# Reading the interface of a minibinder for bacterial serine acetyltransferase

Target, a bacterial serine acetyltransferase sequence: MLQHMRERYGLEISRSTDIGPGLYLGHAYNITVNPAAIIGSNCNLHKGVTIGQENRGKRKGAPVIGNCVWIGVNATLVGRISVGNDVLIAPGAYVNCDIPSHSIVLGNPCRVIPRDNATGGYINRKVQI

Starting binder, 74 residues: QLEVKVDGKHLDLYYPPKGKRVIIDVGEMSDEEIRDAIRTIFYYMLVDENPKISEKKLERMRDDTFQMVKKALN

The site centres on the target's strand from Leu23 to Gly26. Around it lie loops carrying Leu11, Arg15, Ile19, Pro21, His27, Ala28, Arg125 and Val127. The binder pairs its third strand with the target's strand, backbone to backbone, and lays a helix alongside.

Every structure and binding outcome here comes from computation, and none from experiment. Each round makes one mutation in the binder and compares it with the best design so far.

## The helix and the pairing strand

Q: Round 1 makes Ala37Val in the binder's helix, where alanine just grazes target Leu11 and Ala28. What happens?

A: Computed binding goes down sharply, and no reliable bound arrangement emerges. There is probably too little room here for a branched side chain, and valine is also less comfortable in a helix.

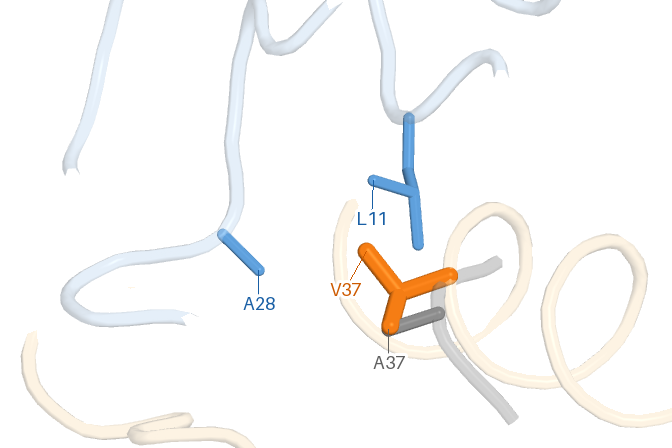
Ala37Val beside target Leu11 and Ala28, with the old side chain gray, the new one orange and target residues blue. Throughout, dashed lines are the polar contacts of just the one model drawn; the text goes by what most predictions agree on, which may be fewer bonds.

Q: Binder Ile23 makes backbone hydrogen bonds with target Leu23 and Leu25 and rests against target Tyr24. How does Ile23Val fare in round 2?

A: Predicted binding is reduced. Valine keeps those contacts and also meets target Arg125, while binder Glu33 loses its hydrogen bond to target His27. The shorter side chain may fill the space beside the target's tyrosine less well.

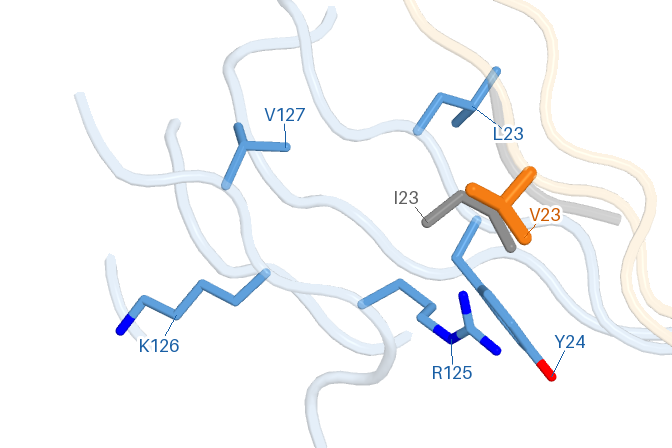
Ile23Val with target Leu23, Tyr24 and Arg125.

Q: Binder Asp25 hydrogen-bonds to target Tyr24 and pairs its backbone with target Leu25. What does Asp25His do in round 3?

A: It is expected to hurt. Histidine leans on target Tyr24 and adds a backbone bond to target His27, but the hydrogen bonds from this position to target Tyr24 and from binder Glu33 to target His27 disappear. With gains and losses mixed, the contacts give no clear reason.

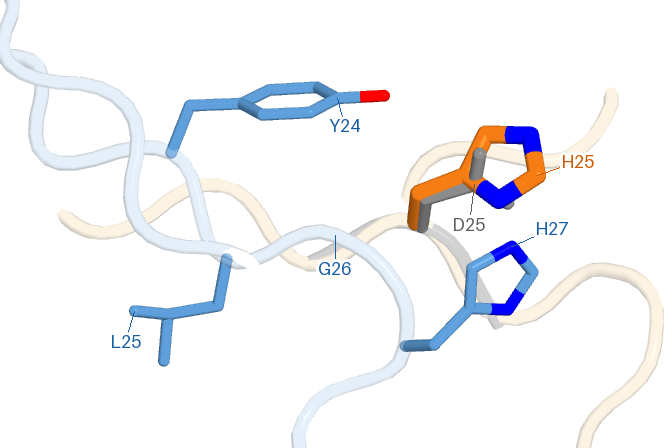
Asp25His with target Tyr24, Leu25, Gly26 and His27.

## Loops and strands around the rim

Q: Round 4 makes Val47Asn in a binder loop, where valine lies against target Arg15. How does it compare?

A: Predicted binding is essentially unchanged, so valine stays. Asparagine keeps the contact and adds a hydrogen bond to that arginine's backbone. Such a bond may gain little if it only replaces one to water.

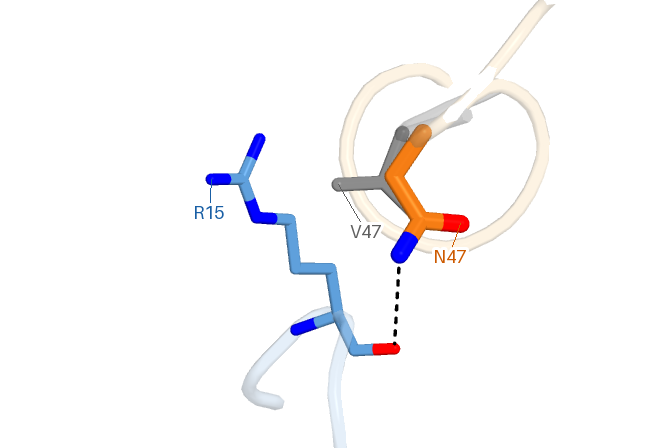
Val47Asn beside target Arg15.

Q: Binder His10, on the second strand, both touches and hydrogen-bonds to target Tyr24. What follows from His10Asn in round 5?

A: The mutation is expected to reduce affinity. Asparagine loses both interactions and touches target Arg125 instead, and a new salt bridge from binder Asp48 to target Arg15 does not compensate. Histidine's ring probably supplies both the reach and the flat surface that suit the target's tyrosine.

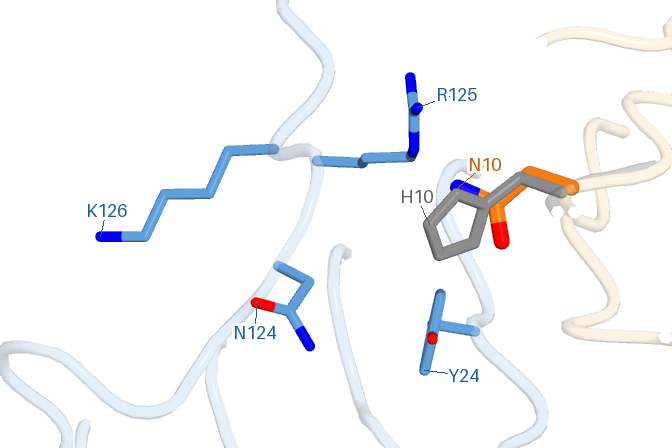
His10Asn with target Tyr24, Asn124 and Arg125.

Q: In the loop after the pairing strand, binder Met29 sits against target His27 and Ala28. What comes of Met29Phe in round 6?

A: Predicted binding is greatly reduced, and the model cannot place the binder with confidence. Flexible methionine can probably bend into a space that a rigid ring cannot enter.

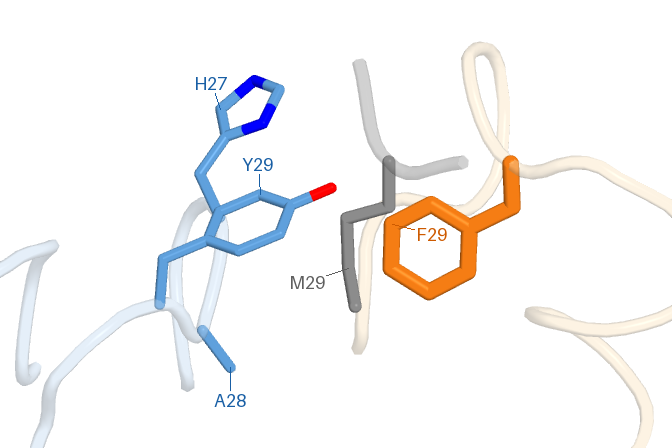
Met29Phe with target His27, Ala28 and Tyr29.

Q: Binder Arg21 pairs its backbone with target Gly22 and Leu23 and touches target Val127. Where does Arg21Tyr lead in round 7?

A: Computed binding goes up, and this becomes the best design so far. Tyrosine keeps those interactions and adds contact with target Pro21. Elsewhere, binder Asp12 gains a salt bridge to target Arg125, while binder Tyr43 loosens from target Arg15. An aromatic ring likely suits the nonpolar proline and valine better than a charged side chain does.

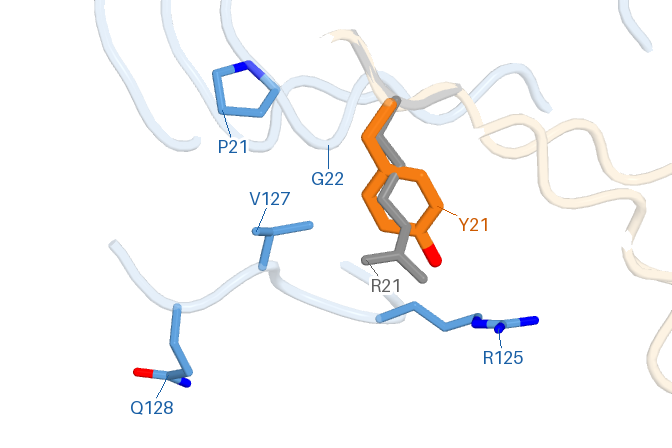
Arg21Tyr with target Pro21, Gly22, Arg125 and Val127.

Q: Round 8 makes Asp7Glu on the binder's first strand, where aspartate only brushes target Arg125. What is the result?

A: Computed binding hardly moves, and aspartate stays. Glutamate carries the same charge and makes the same faint contact, so the extra length seems to matter little.

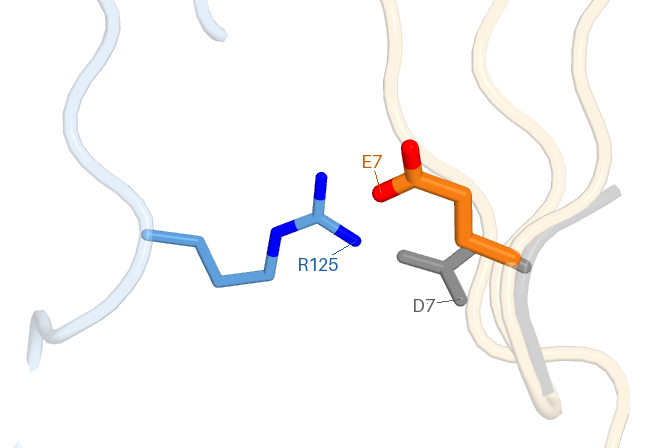
Asp7Glu near target Arg125.

Q: Binder Lys20, near the start of the pairing strand, has only a glancing contact with target Arg15. How does Lys20Glu do in round 9?

A: It is expected to hurt badly, and no dependable complex is predicted. Opposite charges might have attracted, so the contacts do not explain this. Reversing the charge may disturb the binder itself, which has acidic residues such as Asp48 and Glu49.

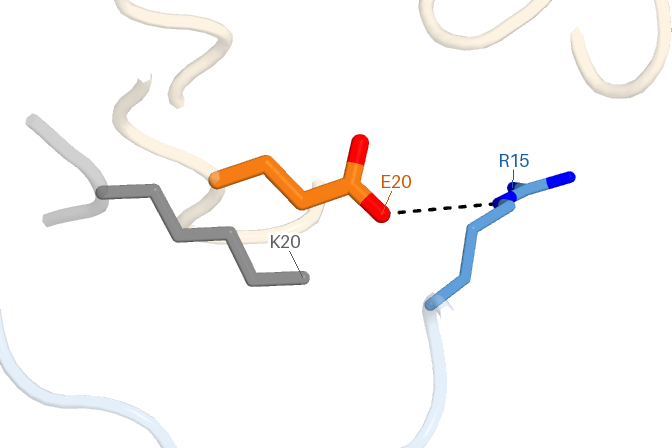
Lys20Glu near target Arg15.

## Along the paired strands

Q: Binder Ile24 lies lightly against target Leu25 and Ala28. What does Ile24Arg bring in round 10?

A: Computed binding drops steeply, leaving the binder without a trustworthy position. This side chain probably points into a nonpolar interior shared by the two proteins, where a long, charged group is costly to bury.

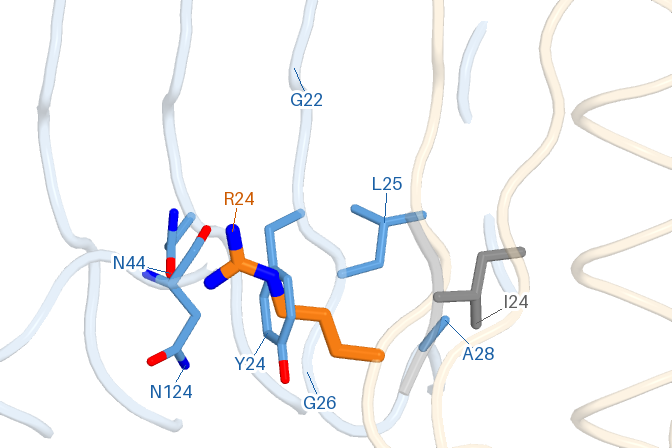
Ile24Arg, laid onto the earlier design's pose, with target Tyr24, Leu25, Gly26 and Ala28.

Q: Binder Ile23 holds its backbone bonds and now touches both target Tyr24 and Arg125. How does Ile23Trp turn out in round 11?

A: Predicted binding is greatly reduced, with no convincing docked structure. Tryptophan may crowd the strand pairing. Since valine also falls short, this position seems to favor a side chain of about isoleucine's size.

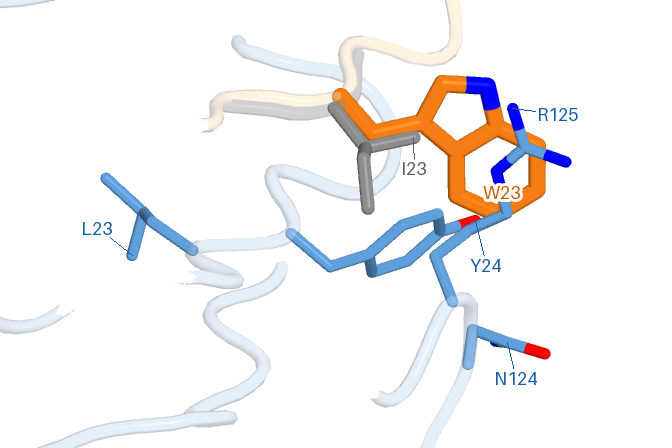
Ile23Trp with target Leu23, Tyr24 and Arg125.

Q: Round 12 makes Asp25Tyr, at the binder aspartate that hydrogen-bonds to target Tyr24 and pairs with target Leu25. What happens?

A: The mutation is expected to enhance affinity, and it joins Tyr21 in the best design so far. Tyrosine keeps the backbone pairing and settles against target His27, perhaps making up for the lost bond to target Tyr24. Binder Glu33 loses its bond to target His27, just as it does with histidine here, so that loss alone cannot explain round 3.

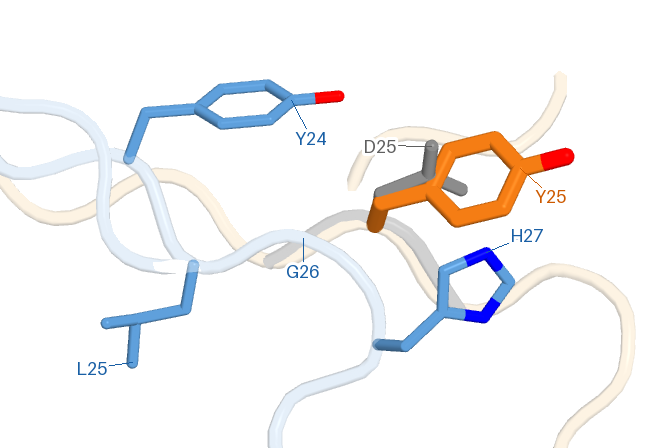
Asp25Tyr with target Tyr24, Leu25, Gly26 and His27.

Q: On the neighboring strand, binder Asp12 forms a salt bridge with target Arg125. What is the effect of Asp12Tyr in round 13?

A: The variant is inferior by the computed score. Tyrosine still hydrogen-bonds to the arginine, but a neutral group probably cannot replace the attraction between opposite charges.

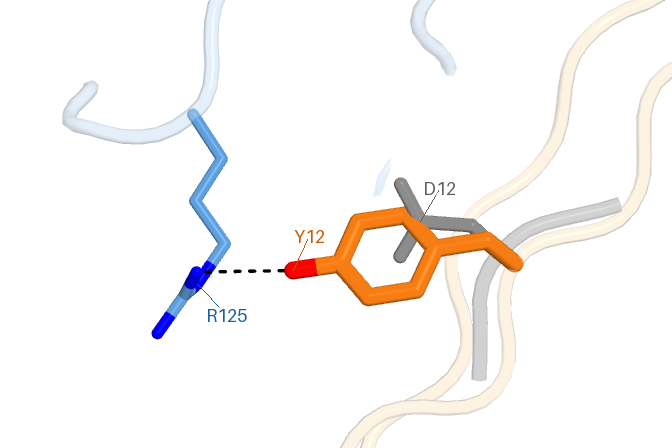
Asp12Tyr beside target Arg125.

## The helix face and its neighbors

Q: In the helix, binder Tyr43 now only skims target Arg15. How does Tyr43Asp compare in round 14?

A: Predicted binding is reduced. Aspartate makes similarly slight contact and forms no salt bridge, so the contacts say little. It may be too short to reach the arginine, and it tends to destabilize helices.

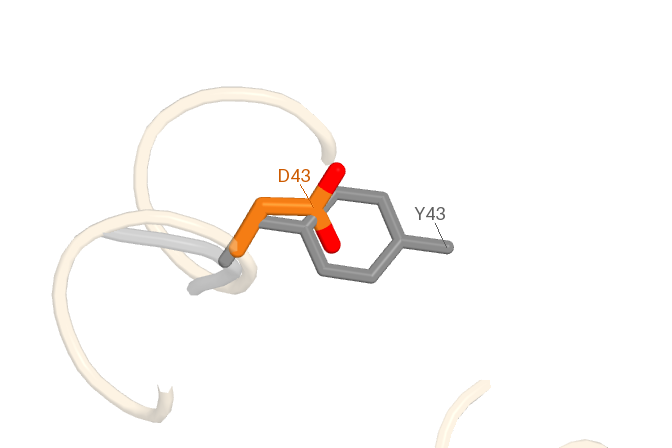
Tyr43Asp, with no target residue close enough to be drawn.

Q: Binder Tyr25 pairs its backbone with target Leu25 and rests on target His27. What does Tyr25Gln do in round 15?

A: Predicted binding is about the same, and tyrosine is kept. Glutamine retains the pairing and leans toward target Tyr24, while binder Glu33 regains its bond to target His27. A ring therefore seems optional here, though the contacts leave unclear why histidine does poorly.

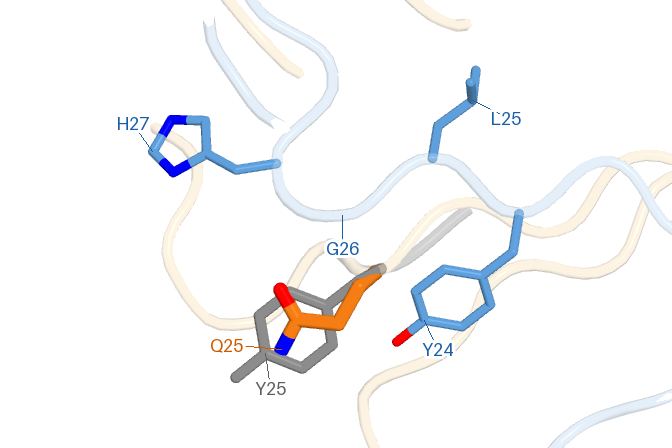
Tyr25Gln with target Tyr24, Leu25, Gly26 and His27.

Q: Binder Tyr44 lies against target Arg15 and Ile19 and hydrogen-bonds to the backbone of the latter. What follows from Tyr44Phe in round 16?

A: Computed binding goes down a long way. Phenylalanine still touches both residues, and target Ile13 too, but cannot make the hydrogen bond. Only the hydroxyl is removed, which suggests that it helps seat the ring against this loop.

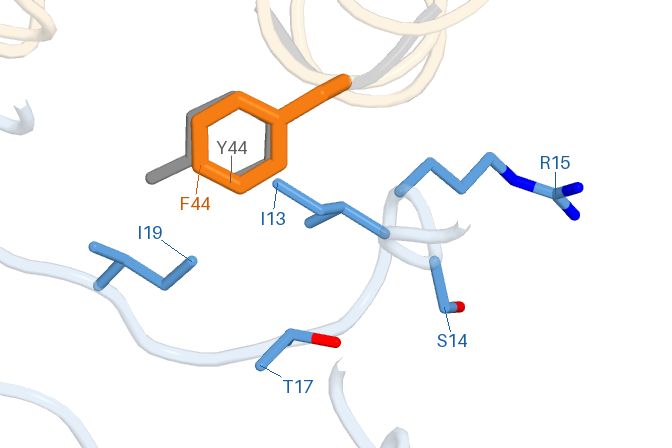
Tyr44Phe with target Ile13, Ser14, Arg15, Thr17 and Ile19.

Q: Binder Val22, on the pairing strand, nestles against target Leu25. How does Val22Tyr fare in round 17?

A: It is expected to reduce affinity severely, and the model finds no firm placement. Alternate side chains of a strand point the same way, so position 22 probably shares an enclosed space with position 24, with little room for a ring.

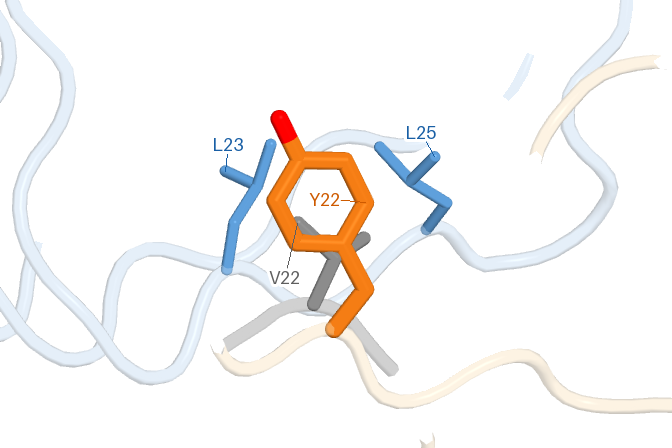
Val22Tyr with target Leu23 and Leu25.

Q: Binder Leu46, in the loop after the helix, has no consistent contact with the target. What comes of Leu46Gly in round 18?

A: Predicted binding is improved, and the mutation enters the best design so far. Glycine itself only grazes target Arg15, but binder Lys20 and the backbone of binder Tyr43 gain hydrogen bonds to that arginine, and binder Tyr21 reaches target Ile129. Glycine's flexibility may let the end of the helix reseat.

Meanwhile, binder Asp36 and Thr40 lose their bonds to the backbone of target Leu11, and binder Tyr44 loses its bond to target Ile19. That particular bond thus appears dispensable in this setting, which tempers the reading of round 16.

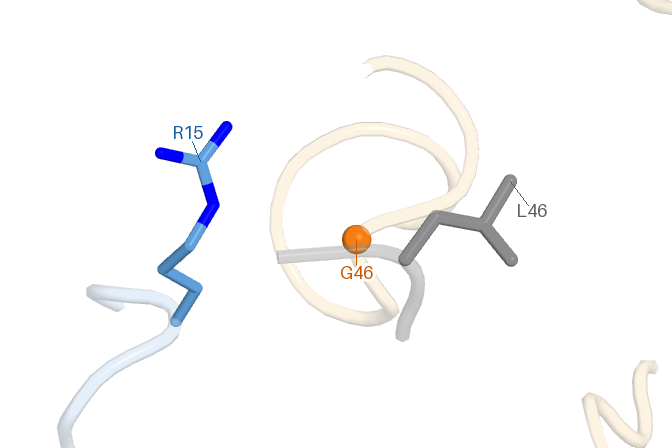
Leu46Gly near target Arg15.

Q: Round 19 makes Ala37Leu, where the binder's alanine makes light contact with target Ala28. What is the result?

A: The variant is far inferior by the computed score. Binder Thr40 and Ile41 lose contact with target Leu11, and binder Met29 leaves target His27, while new contacts form with target Met5, Arg8 and Tyr29. The helix appears to be pushed aside. Leucine suits helices, so bulk is the likelier explanation for both this result and valine's.

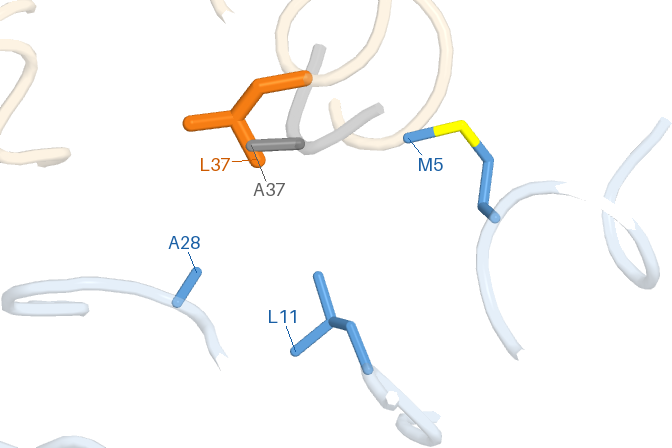
Ala37Leu with target Met5, Leu11 and Ala28.

## The whole interface

The best design overall carries Arg21Tyr, Asp25Tyr and Leu46Gly. Its predicted binding is far better than that of the starting design, and its interface is modelled with confidence.

Final binder: QLEVKVDGKHLDLYYPPKGKYVIIYVGEMSDEEIRDAIRTIFYYMGVDENPKISEKKLERMRDDTFQMVKKALN

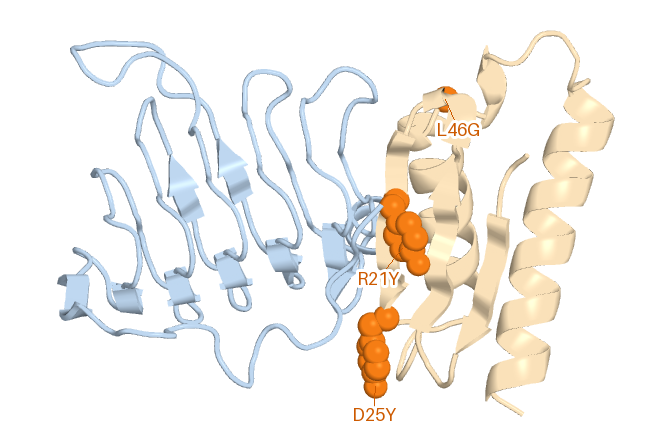
The final complex, with the target pale blue, the binder pale orange and the side chains that differ from the start as orange spheres.

The predictions favor a binder that extends the target's strand, with binder positions 21, 23 and 25 pairing along target Gly22 to Leu25. Position 21 does well with tyrosine against target Pro21, Val127 and Ile129. Position 23 prefers isoleucine beside target Tyr24, and position 25 does about equally well with tyrosine or glutamine.

Near target Leu25 and Ala28, the models favor a close, nonpolar fit from binder Val22, Ile24, Met29 and Ala37, with binder Thr40 and Ile41 covering target Leu11. Around the rim, they favor binder His10 against target Tyr24 and an acidic residue at binder position 12 for target Arg125. The target's Arg15 loop is best met by binder Lys20, Tyr43 and Tyr44, with glycine at binder position 46.

The predictions argue against added bulk at binder positions 22, 23, 29 and 37, a long charged side chain at 24, and removal of the hydroxyl at 44. They also argue against assuming that any acid near a target arginine will help, since acids at binder positions 20 and 43 both lower computed binding.